# Point mutations in an antibody Fv designed against a bacterial STAS/SEC14 domain-containing protein

The starting design is an antibody Fv that sits with loops from both VH and VL against a bacterial STAS/SEC14 domain-containing protein.

Target sequence: MLTVKRIGENRLDIALQGKLDAMQMRTALDELVMQSAGIEHGLMLYDIVSFHLPSLSAIGVELSRLPAMLKLVKQFDRVAVLTDKQWIKTVSELEGALFPGLTIKAFERHQQDQAEAWLVG

Starting design: VH: EVQLVESGGGLVQPGRSLRLSCTASGFTFIESFMSWVRQAPGKGLEWVAEIVNLFFGLHTEYAESVKGRFTISRDDSKSIVYLQMNSLRTEDTALYYCTRVNIYGDEDKDHYSDAMDVWGKGTTVTVSS VL: DIQMTQSPSSVSASVGDRVTITCRASQSIWKYLNWYQQKPGKAPKLLIYAASSLQSGVPSRFSGSGSGTDFTLTISSLQPEDFASYFCQQDLGQPFTFGGGTKVEME

Predicted starting complex, target first:
Amino acid sequence: MLTVKRIGENRLDIALQGKLDAMQMRTALDELVMQSAGIEHGLMLYDIVSFHLPSLSAIGVELSRLPAMLKLVKQFDRVAVLTDKQWIKTVSELEGALFPGLTIKAFERHQQDQAEAWLVG
Amino acid sequence: EVQLVESGGGLVQPGRSLRLSCTASGFTFIESFMSWVRQAPGKGLEWVAEIVNLFFGLHTEYAESVKGRFTISRDDSKSIVYLQMNSLRTEDTALYYCTRVNIYGDEDKDHYSDAMDVWGKGTTVTVSS
Amino acid sequence: DIQMTQSPSSVSASVGDRVTITCRASQSIWKYLNWYQQKPGKAPKLLIYAASSLQSGVPSRFSGSGSGTDFTLTISSLQPEDFASYFCQQDLGQPFTFGGGTKVEME
Repeated sequence: MLTVKRIGENRLDIALQGKLDAMQMRTALDELVMQSAGIEHGLMLYDIVSFHLPSLSAIGVELSRLPAMLKLVKQFDRVAVLTDKQWIKTVSELEGALFPGLTIKAFERHQQDQAEAWLVG
Repeated sequence: EVQLVESGGGLVQPGRSLRLSCTASGFTFIESFMSWVRQAPGKGLEWVAEIVNLFFGLHTEYAESVKGRFTISRDDSKSIVYLQMNSLRTEDTALYYCTRVNIYGDEDKDHYSDAMDVWGKGTTVTVSS
Repeated sequence: DIQMTQSPSSVSASVGDRVTITCRASQSIWKYLNWYQQKPGKAPKLLIYAASSLQSGVPSRFSGSGSGTDFTLTISSLQPEDFASYFCQQDLGQPFTFGGGTKVEME
């Protein structure tokens, strides 16, 4: 399950919990686009609460929405990722390095206050 | 039936190279993370290397003892994981297992695990003069 | 690297005994700990993930507990097929280090 919550004008809070099948991935990506409407210089808090590898069919849905996701990425300046897993921290920060104007920084899940301070500051 | 079958082990001299293969069947290989674990004779288990799937960019990690000498790779079209072992040393002598890494989540516990839920039978590598 | 220390290194026990094996991490790993069973001449088999969650098909006599740095595997009533070596392994971060193992053998 992936939940999306808009916080004021320019912030999204996202939580990932569990495995996404193709229908859940489609719903989650469509909701993400809808909730991002009108955001400029956005901030995102992405909490990876629990994680399963997505199915191949769910990955296919994500790839079909790639043009929309690339446009959405340009709406955001900073993404804070909350996770305790080292490989997710590494992958997330490497992905941020691929997108000019976007910075992704990973924090441990108990460091939410530090992540929030970084997003604002 | 979920299976991992290793091959390519043998007797080699120090400083030489060897390539191990692991053929996977009975599951959706392209979705899985894969790893290698070794066990020296009469010793415990040592994690060697891991490769994530294509969705996460085929990222690899290595134990410090093999970093720079070993390379893990995968061929998703053939459902095969490789371990290229260069500059072999006598301390690399072990039974090498291929493993599937499964990621478990528990909605109520705020945690998830990278656990090796499928193991092959292993292939023996002996490095001696 | 996170060091995993298992104790005891071996235990002699009889069928029906309660067996307790401990594992200690060199730093807090929260609940990122797995337990494996290895019978002589066989590959390891996953028993427990996330410190306390039982893998499918594993008998309920196996249980795991703990968090932070100290973890326990318990076999409530030892069966003949449970004579094996047991390994803990942390998965907080790579390298995924294993404990040195505990051999459970017939008294």

Nothing here is measured in the laboratory: all structures and outcomes are computed predictions. Residues are numbered sequentially along each chain, not by an antibody scheme, and binder residues are marked VH or VL.

In the starting model, the first two VH binding loops cover a largely hydrophobic target surface that includes Phe51, Leu53, Leu56, Ile59, Trp87 and Val91. The long CDR-H3 runs past target residues 50 to 53 and reaches target Gln17. VL sits alongside, over the target loop carrying Asp84 and Lys85. Each variant is made from, and compared with, the best design so far, called the baseline.

## 1. VH Val52 to Leu

VH Val52 to Leu seems to diminish predicted affinity sharply. This CDR-H2 valine has no consistent contact with the target, and the variant cannot be placed reliably, so contacts do not explain the loss. A longer side chain may disturb the loop's shape.

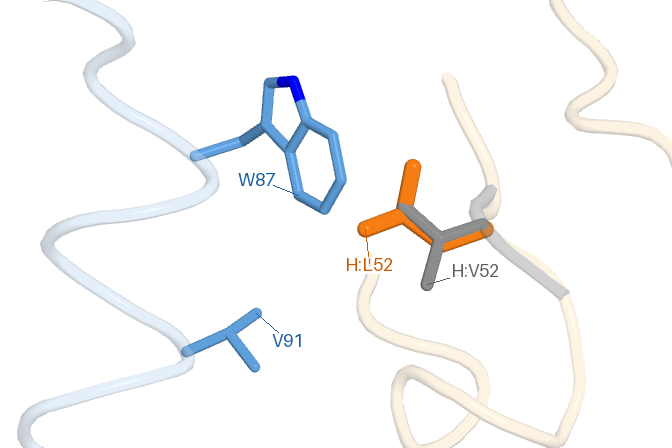
VH Val52 to Leu is overlaid on the baseline pose, with the old side chain gray, the new one orange, and target Trp87 and Val91 blue. Throughout, dashed lines are the polar contacts of just the one model drawn; only those that persist from model to model count as bonds in the text.

## 2. VL Tyr32 to Asn

The computed verdict on VL Tyr32 to Asn is greatly reduced binding. The CDR-L1 tyrosine lies against target Asp84 and Lys85, whereas the variant has no dependable binding mode. Asparagine is probably too small to replace the ring's broad contact with this loop.

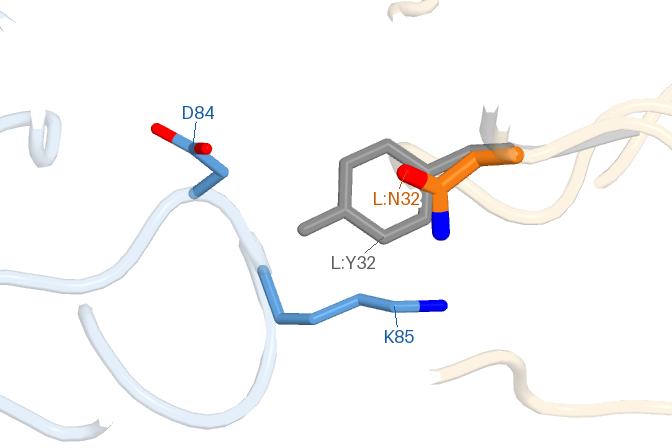
VL Tyr32 to Asn is overlaid on the baseline pose beside target Asp84 and Lys85.

## 3. VH Lys109 to Glu

VH Lys109 to Glu leaves the Fv a stronger predicted binder, and this variant becomes the baseline. The CDR-H3 lysine makes no lasting contact, while the glutamate grazes target Gln17, Val49 and Ser50. Elsewhere, VL Tyr32 gains a hydrogen bond to target Asp84, and VH Phe56 loses its packing with target Leu53. A hydrogen-bond acceptor may suit this partly polar edge, although such light contacts leave the cause uncertain.

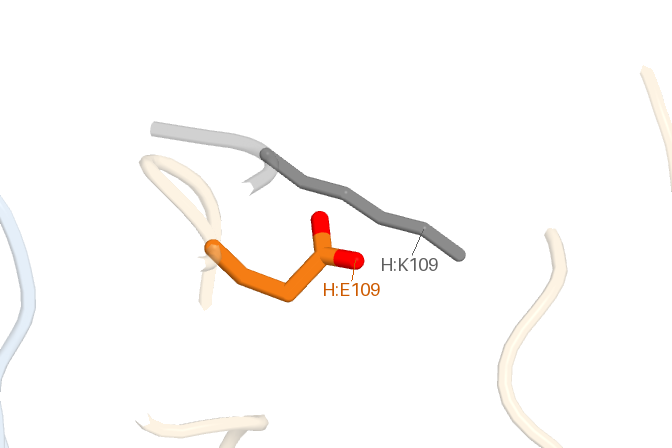
VH Lys109 to Glu is shown with no target residue near enough to be drawn.

## 4. VH Val52 to Tyr

With VH Val52 to Tyr, the modelled association with the target seems to deteriorate severely. In the current baseline the valine just brushes target Trp87; with tyrosine, the Fv's position is uncertain. Leucine and tyrosine are both larger than valine and lack its β-branch, which suggests a need for a compact side chain that supports CDR-H2.

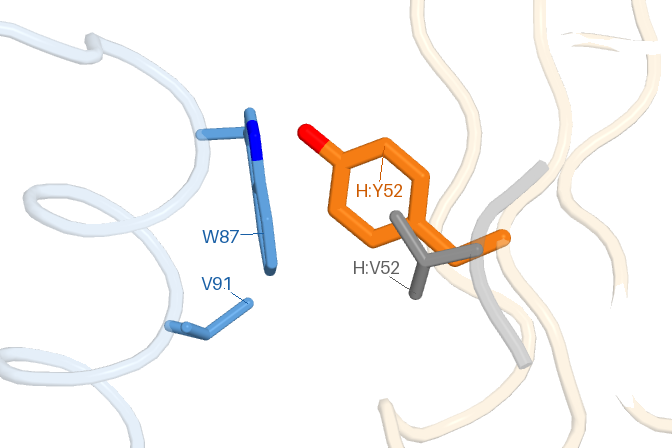
VH Val52 to Tyr is shown with target Trp87 and Val91.

## 5. VH Tyr112 to Val

Predicted binding under VH Tyr112 to Val is heavily impaired. This CDR-H3 tyrosine rests against target Ser50, Phe51 and Lys85, linking the hydrophobic surface to the charged loop. The variant gives no trustworthy complex, plausibly because valine cannot span that distance.

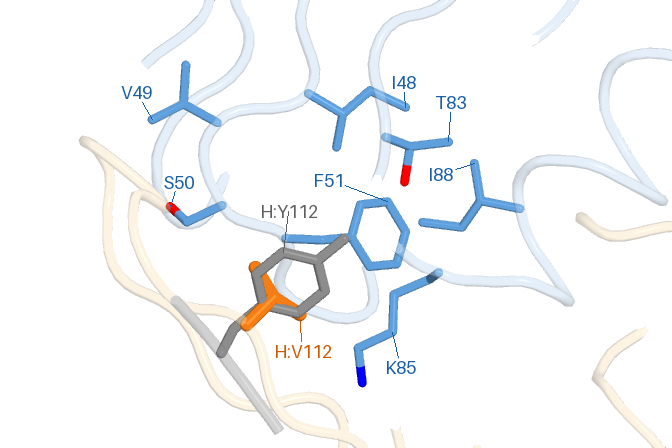
VH Tyr112 to Val is overlaid on the baseline pose among target residues including Ser50, Phe51, Thr83 and Lys85.

## 6. VH Phe56 to Asn

What VH Phe56 to Asn does to predicted binding, relative to the baseline, is reduce it greatly. The CDR-H2 ring nestles among target Phe51, Trp87 and Val91, and without it the Fv cannot be positioned with confidence. A small polar amide is likely a poor cover for this aromatic and aliphatic patch.

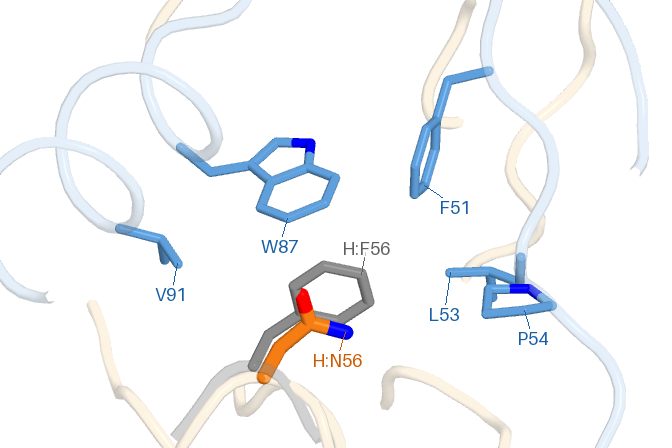
VH Phe56 to Asn is overlaid on the baseline pose with target Phe51, Leu53, Pro54, Trp87 and Val91.

## 7. VL Gln94 to Gly

VL Gln94 to Gly appears to lower computed affinity by a wide margin. The CDR-L3 glutamine only skims target Gln86 and Trp87, and the variant's placement is unreliable. These light contacts hardly account for so large a loss; glycine may instead make the loop too flexible.

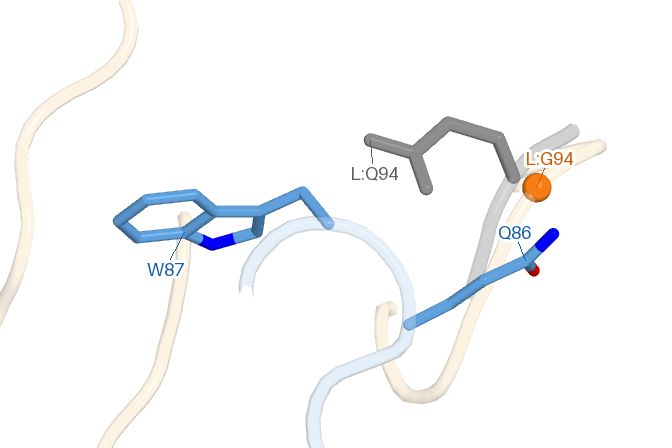
VL Gln94 to Gly is shown with target Gln86 and Trp87.

## 8. VL Trp30 to Lys

For VL Trp30 to Lys, the predicted verdict is improved binding, and the mutation joins the baseline. The CDR-L1 tryptophan lies against target Asp84 and His110. Lysine gives up the histidine contact but stays against the aspartate and forms a salt bridge with it. VH Phe56 also gains packing with target Pro54. Charge pairing probably serves this acidic spot better than aromatic bulk does.

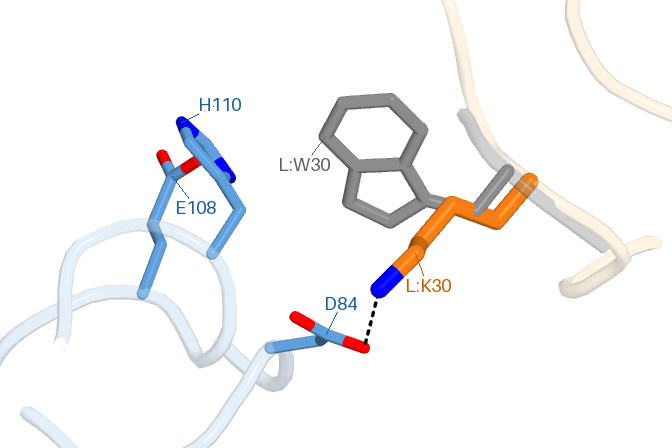
VL Trp30 to Lys is shown with target Asp84, Glu108 and His110.

## 9. VL Asp91 to Asn

VL Asp91 to Asn is expected to leave the Fv a much weaker binder. The CDR-L3 aspartate holds target Lys85 through a salt bridge and a backbone hydrogen bond, while no credible arrangement emerges for the variant. Asparagine has nearly the same size and shape, so the missing negative charge is the likeliest cause.

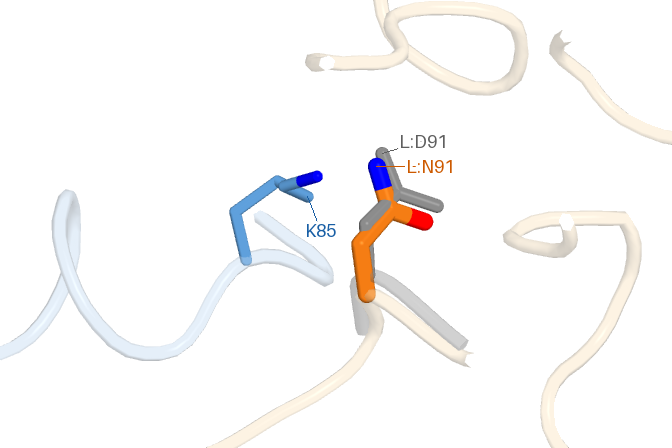
VL Asp91 to Asn is overlaid on the baseline pose beside target Lys85.

## 10. VH Phe33 to Trp

With VH Phe33 to Trp, the predicted association seems to worsen drastically. The CDR-H1 phenylalanine fits against target Leu53 and Trp87, but the tryptophan variant has no well-defined position on the target. Both side chains are aromatic, which suggests that the space is too tight for the larger indole.

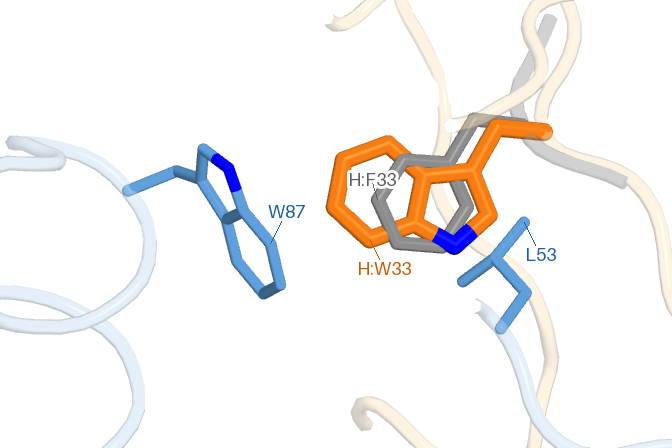
VH Phe33 to Trp is shown with target Leu53 and Trp87.

## 11. VH Asp110 to Leu

Modelled binding under VH Asp110 to Leu is improved, and the mutation is carried forward. The aspartate lightly contacts target Val49 and Arg109, and the leucine is similarly peripheral, near target Gln17 and Val49.

The clearer changes lie elsewhere in CDR-H3. VH Ile103 gains a backbone hydrogen bond to target His52 while losing its packing with target Trp87. VH Asp108 gains a backbone hydrogen bond to target Gln17, and VH Glu109 settles against target Gly18. Removing a charge from this very acidic loop may ease internal repulsion and let it seat better.

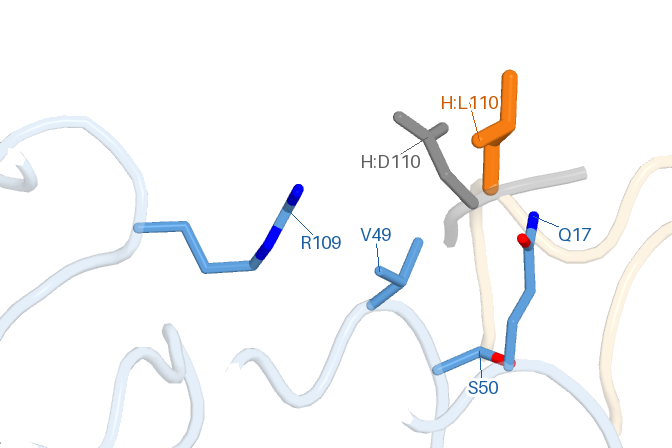
VH Asp110 to Leu is shown with target Gln17, Val49, Ser50 and Arg109.

## 12. VH Tyr112 to Pro

Relative to the baseline, the effect of VH Tyr112 to Pro is to cut predicted binding steeply. The tyrosine still lies against target Ser50, Phe51 and Lys85, and the variant's complex is too uncertain to assign contacts. Proline may distort the backbone, but valine also fares badly here, so loss of the large ring is the simpler explanation.

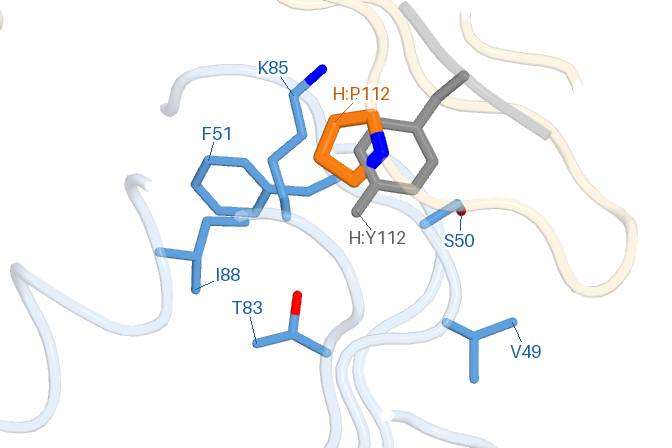
VH Tyr112 to Pro is shown with target residues including Ser50, Phe51, Lys85 and Ile88.

## 13. VH Phe55 to Asp

VH Phe55 to Asp seems to diminish modelled affinity greatly. This CDR-H2 phenylalanine leans on Ile59 in a target helix, and the variant cannot be docked convincingly. Aspartate presumably both removes hydrophobic contact and brings a charge that is costly to bury against a nonpolar surface.

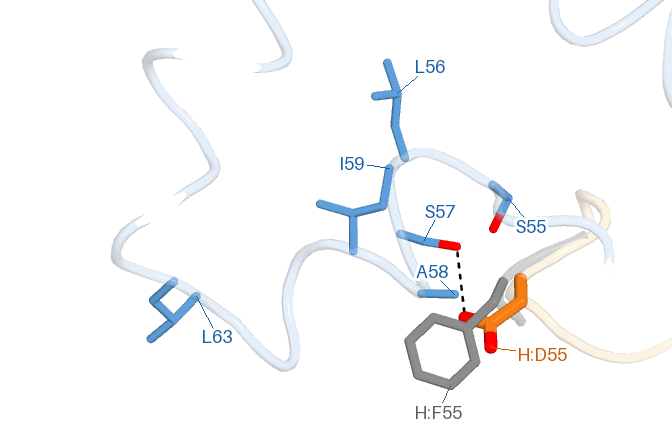
VH Phe55 to Asp is shown with target residues including Leu56, Ile59 and Leu63.

## 14. VL Gly93 to Ala

The computed verdict on VL Gly93 to Ala is essentially unchanged binding, so the baseline keeps glycine. Alanine turns a marginal contact with target Gln86 into closer packing, but neighbouring VL Gln94 loses its backbone hydrogen bond to the same residue. The gain and loss may cancel.

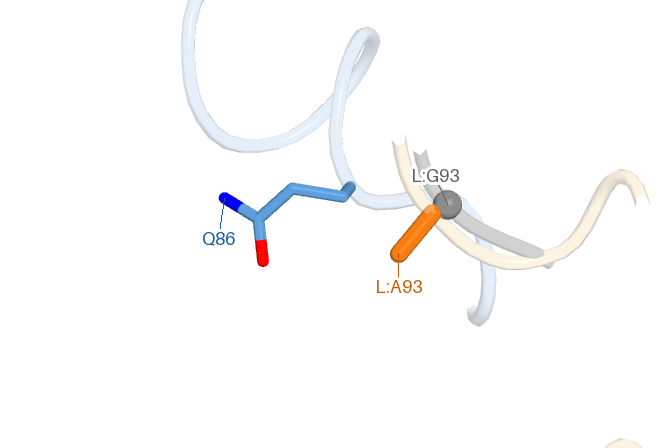
VL Gly93 to Ala is shown with target Gln86.

## The final design and what the predictions favor

The best design overall combines VH Lys109 to Glu, VL Trp30 to Lys and VH Asp110 to Leu. It is predicted to bind far better than the starting design, and its interface is modelled with confidence.

Final design: VH: EVQLVESGGGLVQPGRSLRLSCTASGFTFIESFMSWVRQAPGKGLEWVAEIVNLFFGLHTEYAESVKGRFTISRDDSKSIVYLQMNSLRTEDTALYYCTRVNIYGDEDELHYSDAMDVWGKGTTVTVSS VL: DIQMTQSPSSVSASVGDRVTITCRASQSIKKYLNWYQQKPGKAPKLLIYAASSLQSGVPSRFSGSGSGTDFTLTISSLQPEDFASYFCQQDLGQPFTFGGGTKVEME

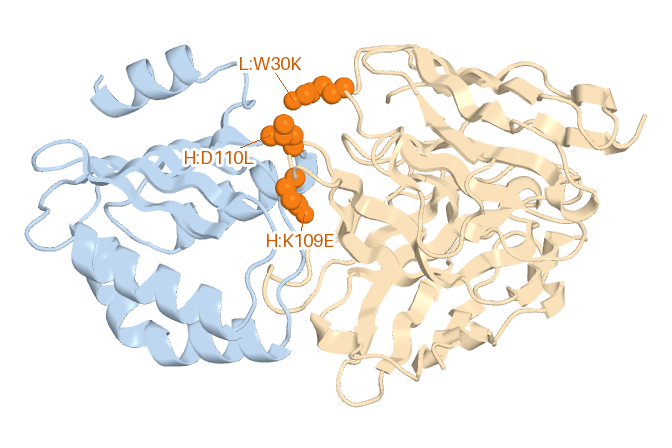
The final complex is shown with the target pale blue, the Fv pale orange, and side chains that differ from the start as orange spheres.

On the target's hydrophobic surface, the predictions favor well-fitted aromatic rings: VH Phe33 against target Leu53 and Trp87, VH Phe55 against target Ile59, and VH Phe56 among target Phe51, Pro54, Trp87 and Val91. VH Tyr112 extends this cover toward target Lys85.

At the charged loop, they favor complementary charges. VL Asp91 pairs with target Lys85, as does the untested VH Asp114. VL Lys30 pairs with target Asp84 despite the nearby positive charge of target Arg109, and VL Tyr32 lies across the loop. Along the CDR-H3 edge, they favor leucine over aspartate at VH 110 and glutamate over lysine at VH 109, where the final model shows hydrogen bonds to target Gln17, Ser50 and His52.

The predictions argue against replacing the rings at VH 55, VH 56, VH 112 or VL 32 with small side chains, enlarging VH Phe33, or neutralizing VL Asp91. They also disfavor added bulk at VH Val52 and glycine in place of VL Gln94, even though these residues make little contact with the target.